# Mutating a minibinder against ETFB lysine methyltransferase

The target is ETFB lysine methyltransferase from Obtectomera, possibly a single domain of it.

Target sequence: MRGVFSRGPPYTHLCSTYILDNAAIIKNRSVLDVGCGCGAGAIAAAMSNARTVVANDIDPFAVMATNINAELNKTKVETSTEDYIGKSCDDFDVILIGDMFYDEEFASILFAWLNRLSADNKMILIGDPGRHGLTEGRRSQMTLLASYELPQETRDENNGFTHTTVWRLNKL

Starting binder, the first reference: NRKPIENLSEEEAEEKLKELKEFQKELKEMEKEATSEKSKRLYSALLKGAKNIEKFLEKGLKFLKEQKQ

Every structure and binding outcome here is predicted by computation, not measured.

## Mutant 1

With E to M at position 33 and L to V at position 42, the binder is predicted to bind far worse. M33 keeps contact with target P151 and removes a negative charge near target E153, which looks harmless. The shorter V42 still meets target L20 and M47 but loses I43, so thinner hydrophobic packing is the likelier cause.

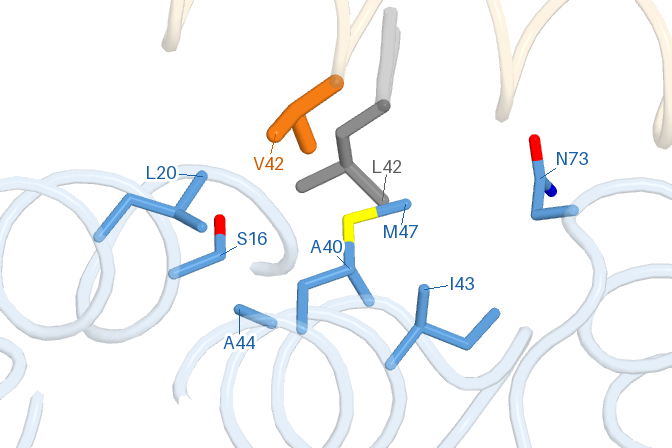
L to V at binder position 42, with the old side chain gray, the new one orange, and target residues including L20, I43 and M47 blue. Throughout, dashed lines are the polar contacts of just the one model drawn; the discussion ignores those that don't recur across predictions.

## Mutant 2

Changing L to A at position 46 and L to M at position 57 appears to compromise predicted binding severely. In the reference, L46 rests against target A40 and N69, and L57 against target F61. The mutant cannot be placed reliably, so its contacts are unknown, though alanine would plausibly leave a cavity.

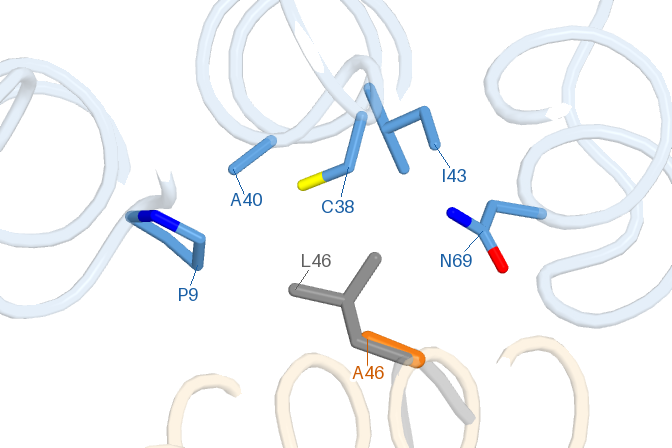
L to A at position 46, overlaid on the reference pose near target C38, A40, I43 and N69.

## Mutant 3

The computed effect of L to F at position 8 and Y to Q at position 43 is strongly negative. L8's packing against target F61 and Y43's hydrogen bond to target T17 both disappear, with neither replacement making a lasting contact. Binder L46 gains target C38 while binder P4 loses target P60. Either mutation could be responsible.

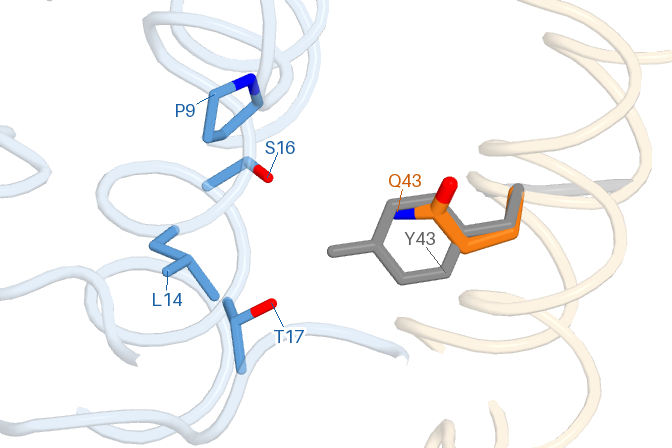
Y to Q at position 43, near target L14, S16 and T17.

## Mutant 4

Following E to A at position 19 and K to R at position 38, the modelled complex is about equally stable. A19 gives up contact with target F5. R38 keeps the lysine's packing on target L20 and M47 and adds hydrogen bonds to their backbone. These changes may be minor or may cancel, and neither mutation is kept.

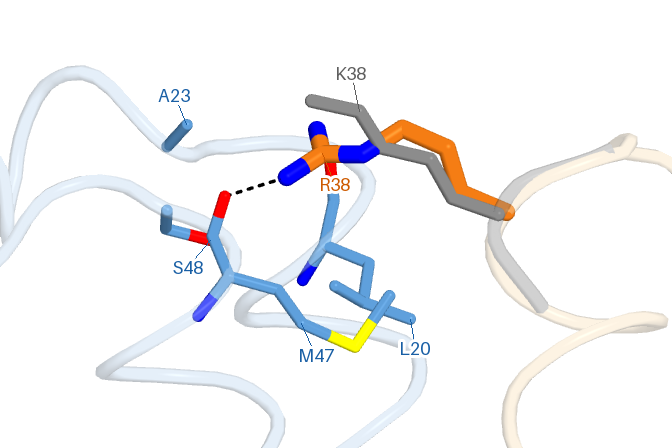
K to R at position 38, beside target L20 and M47.

## Mutant 5

For E to V at position 19 with L to E at position 46, the interface is predicted to be weaker. V19 still touches target F5. E46 retains target A40 and N69, adds C38, and hydrogen bonds to N69 and the A40 backbone. Those bonds may not repay the cost of stripping water from a charged group.

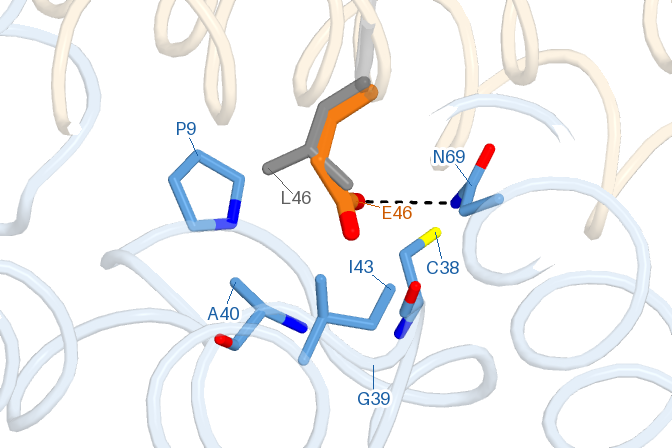
L to E at position 46, among target C38, A40 and N69.

## Mutant 6

Changing E to R at position 19 and L to F at position 27 appears to boost predicted binding. R19 only grazes target F5, S6 and G8, but F27 reaches target C38, whereas the leucine had no lasting partner. Binder F23 leaves C38, and binder K16 and M30 gain target F5 and P151, respectively. The larger ring may help seat the second helix, though credit cannot be divided. This becomes the reference.

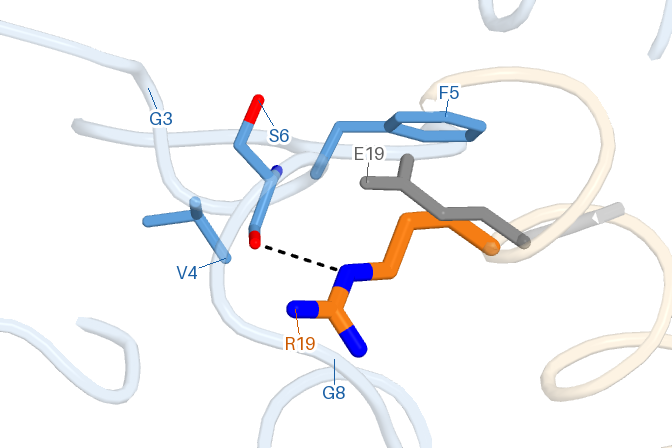
E to R at position 19, near target F5, S6 and G8.

## Mutant 7

The computed effect of F to E at position 23 and A to N at position 45 is positive. N45 keeps the alanine's contact with target L72 and adds packing and a hydrogen bond to target N73, a plausible gain. E23 trades the ring's packing on target F5, G8 and P9 for glancing contact with T12 and C38. Binder K16, E26 and F27 also lose target F5, P10 and C38, respectively, so contacts explain the result only partly. Both mutations enter the reference.

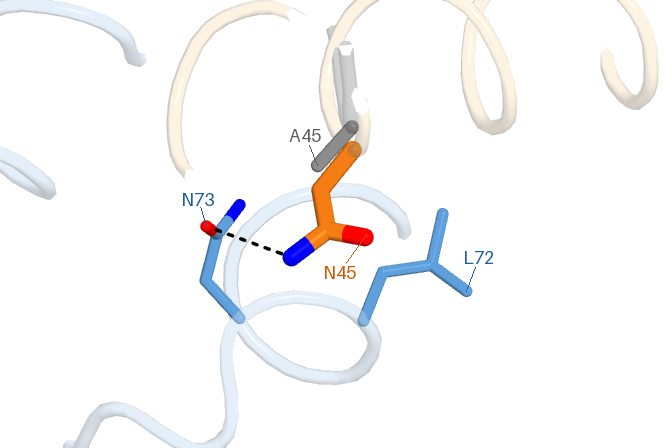
A to N at position 45, beside target L72 and N73.

## Mutant 8

Following K to S at position 3 and E to Q at position 22, the modelled complex is about as stable as the reference. Neither residue at position 3 engages the target. E22 brushes target P9 and E157, and Q22 brushes T154 and E157, probably too lightly for the charge to matter.

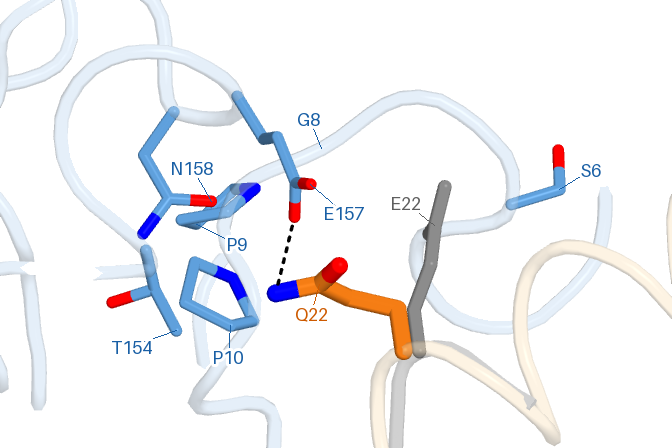
E to Q at position 22, near target P9, T154 and E157.

## Mutant 9

With K to H at position 25 and M to T at position 30, the binder is predicted to bind much the same. Position 25 stays at the fringe. T30 keeps contact with target H13 and adds a hydrogen bond to it. Binder E26 and Y43 gain bonds to the target backbone, while binder E29 loses target P151. Such bonds may merely replace ones to water, and the reference stands.

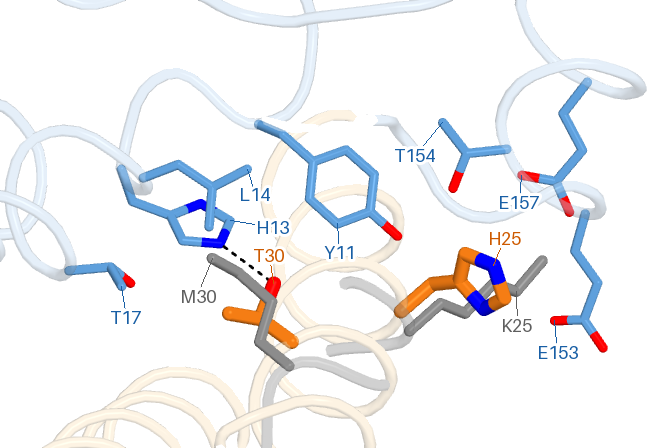
M to T at position 30 and K to H at position 25, near target Y11, H13, E153 and E157.

## Mutant 10

Changing E to F at position 29 and N to Y at position 45 appears neutral for predicted binding. F29 packs against target L150 and P151 and removes a like charge near target E153. Y45 still covers target L72 and N73 but loses the hydrogen bond, which is therefore either dispensable or offset by new packing. Neither is kept.

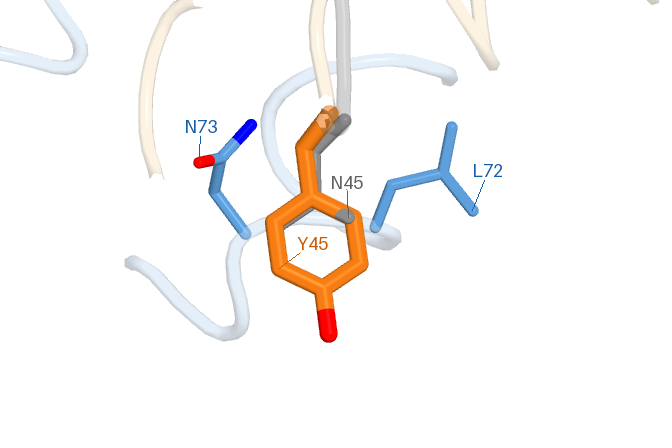
N to Y at position 45, beside target L72 and N73.

## Mutant 11

The computed effect of E to M at position 26 and S to Y at position 36 is roughly neutral. M26 keeps target H13 and adds T154. Y36 lies against target L20, where serine only skimmed D21, and binder F27 regains target C38. The contacts do not explain why this extra packing brings no gain, and the reference stays.

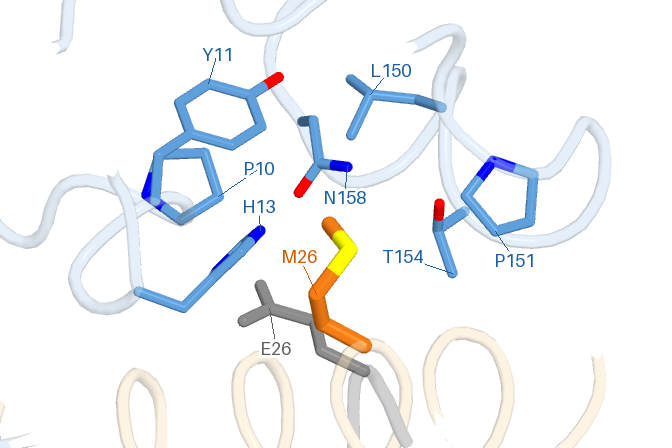
E to M at position 26, near target H13 and T154.

## Mutant 12

Following L to Q at position 46 and I to W at position 53, the modelled complex is far less stable. Q46 keeps target A40 and N69 and hydrogen bonds to the target's C38 backbone. W53 keeps target F61 and I68 but swaps A65 for M64, while binder P4 and I5 lose target P60 and M64. The bulky ring may displace the first helix, and a polar group at 46 may add to the cost.

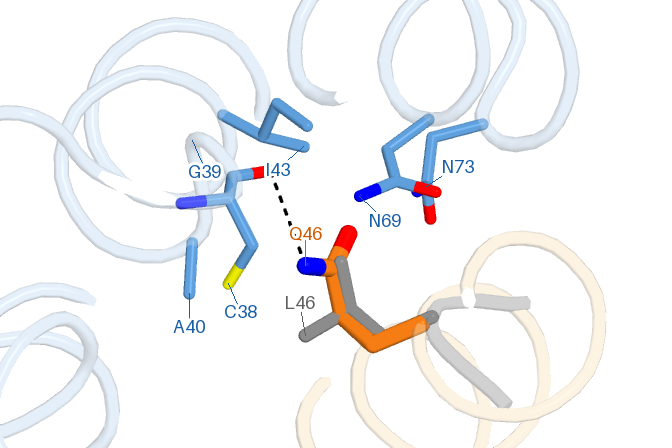
L to Q at position 46, among target C38, A40 and N69.

## Mutant 13

For I to A at position 53 with L to A at position 57, the interface is predicted to be weaker. Where isoleucine packed on target F61, A65 and I68, A53 only skims F61, M64 and I68. A57 still meets F61. Binder P4, L20 and N52 gain contacts as binder I5 and L8 lose some, suggesting a rearrangement that cannot replace the missing bulk.

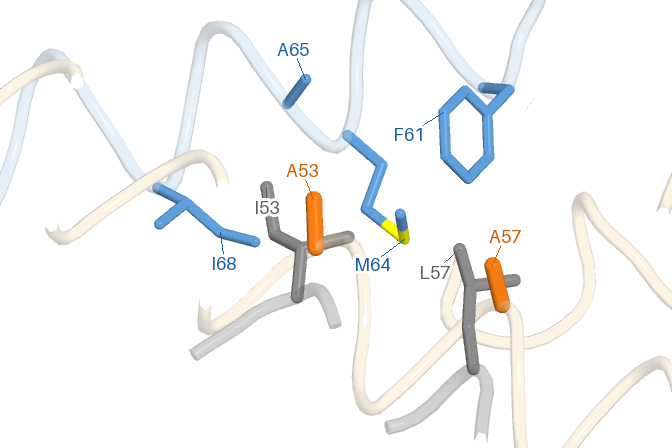
I to A at position 53 and L to A at position 57, facing target F61, M64, A65 and I68.

## Mutant 14

Changing L to I at position 8 and L to F at position 46 appears to compromise predicted binding. I8 loses target F61. F46 adds target C38, G39 and I43 to the leucine's partners, yet binder I5 loses target F61 and M64, and binder K38 loses its bond to the target's M47 backbone. The ring may be too large, or I8 may loosen the neighboring helix.

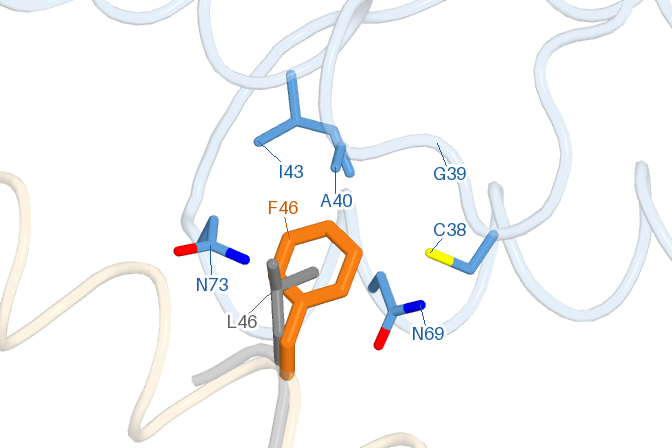
L to F at position 46, among target C38, G39, A40, I43 and N69.

## Mutant 15

The computed effect of K to T at position 18 and R to H at position 41 is about neutral, and neither is kept. Position 18 has no lasting target contact either way. R41 grazes target M47 and N73, and H41 only N73, so there is probably little to lose.

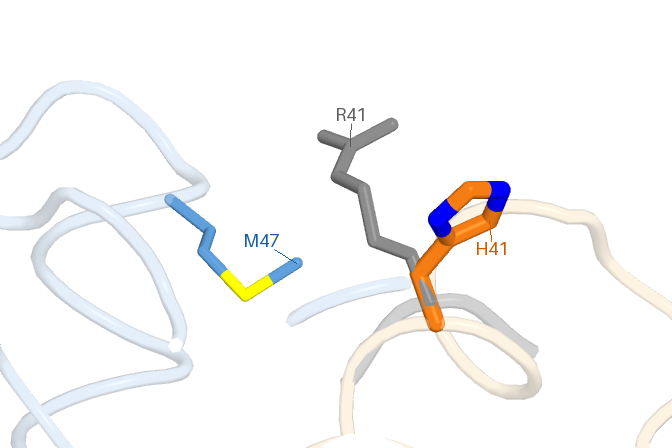
R to H at position 41, near target M47.

## Mutant 16

Following P to Y at position 4 and N to E at position 45, the modelled complex is less stable. Y4 keeps the proline's partners, target P60 and M64, though it may alter the start of the helix. E45 loses target L72 and the hydrogen bond to N73. Since the Y45 mutant holds level without that bond, the lost L72 packing or the new charge is a likelier culprit.

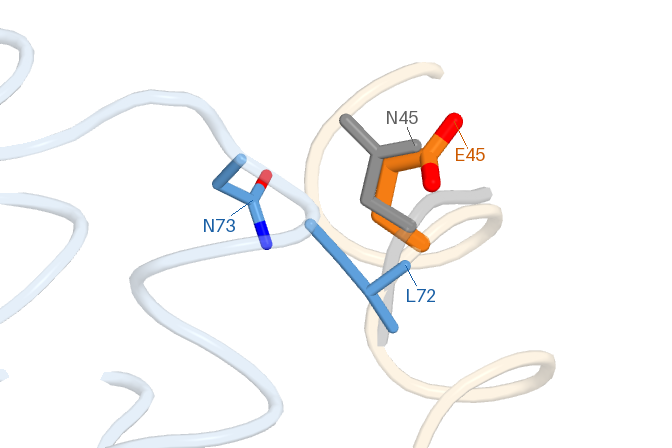
N to E at position 45, beside target L72 and N73.

## Mutant 17

With Y to H at position 43 and L to W at position 57, the binder is predicted to bind worse. The shorter H43 loses the hydrogen bond to target T17, just brushing it and S16. W57 still meets target F61, but binder P4 shifts from target P60 and M64 to F61, and binder I5 loses M64. Both the lost bond and crowding by tryptophan could contribute.

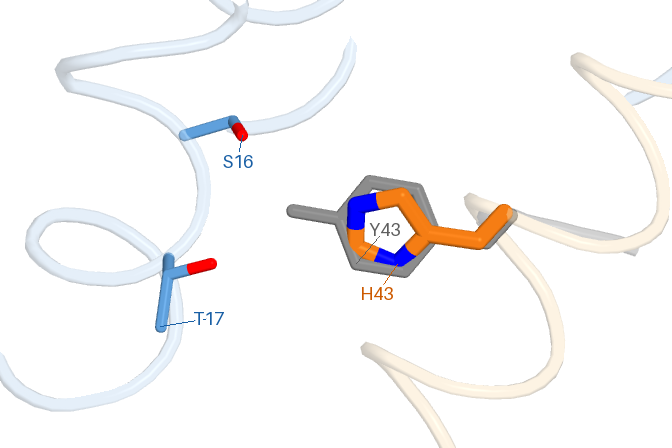
Y to H at position 43, near target S16 and T17.

## The final binder

The best design is mutant 7, carrying E to R at position 19, F to E at position 23, L to F at position 27 and A to N at position 45. It is predicted to bind far better than the start, with a confidently modelled interface.

Final sequence: NRKPIENLSEEEAEEKLKRLKEEQKEFKEMEKEATSEKSKRLYSNLLKGAKNIEKFLEKGLKFLKEQKQ

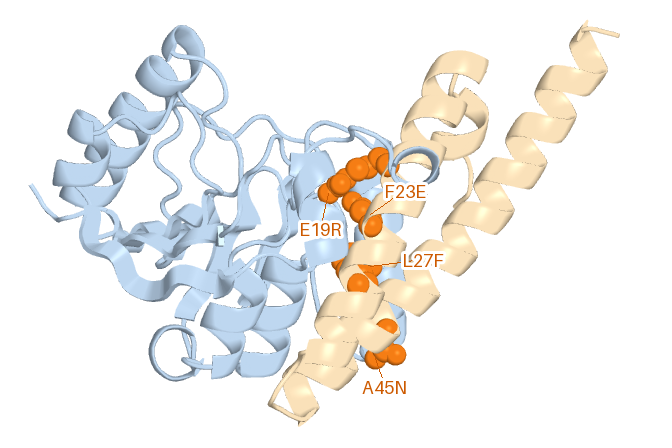
The final complex, with the target pale blue, the binder pale orange and side chains that differ from the start as orange spheres.

## What this target wants

Because the mutations come in pairs, preferences at single positions are inferences. The predictions favor medium-sized aliphatic side chains on the binder's third helix: L42 against target L20, I43 and M47, L46 against target A40 and N69, and I53 and L57 around target F61. Binder P4, I5, L8 and K16 complete the cover over target P60, F61 and M64, with K16 also forming a salt bridge to target D59.

At the edges, the predictions favor binder Y43 bonding to target T17, a long basic residue at 38 near target L20 and M47, and an uncharged residue at 45 spanning target L72 and N73. On the second helix, the final binder has R19 against target P9 and F27 against target H13, while nearby positions 22, 25, 26, 29 and 30 look tolerant.

The predictions argue against shrinking the aliphatic core, putting polar groups or phenylalanine at 46, putting tryptophan at 53 or 57, and replacing L8 or Y43. Extra contacts and hydrogen bonds alone do not guarantee better predicted binding.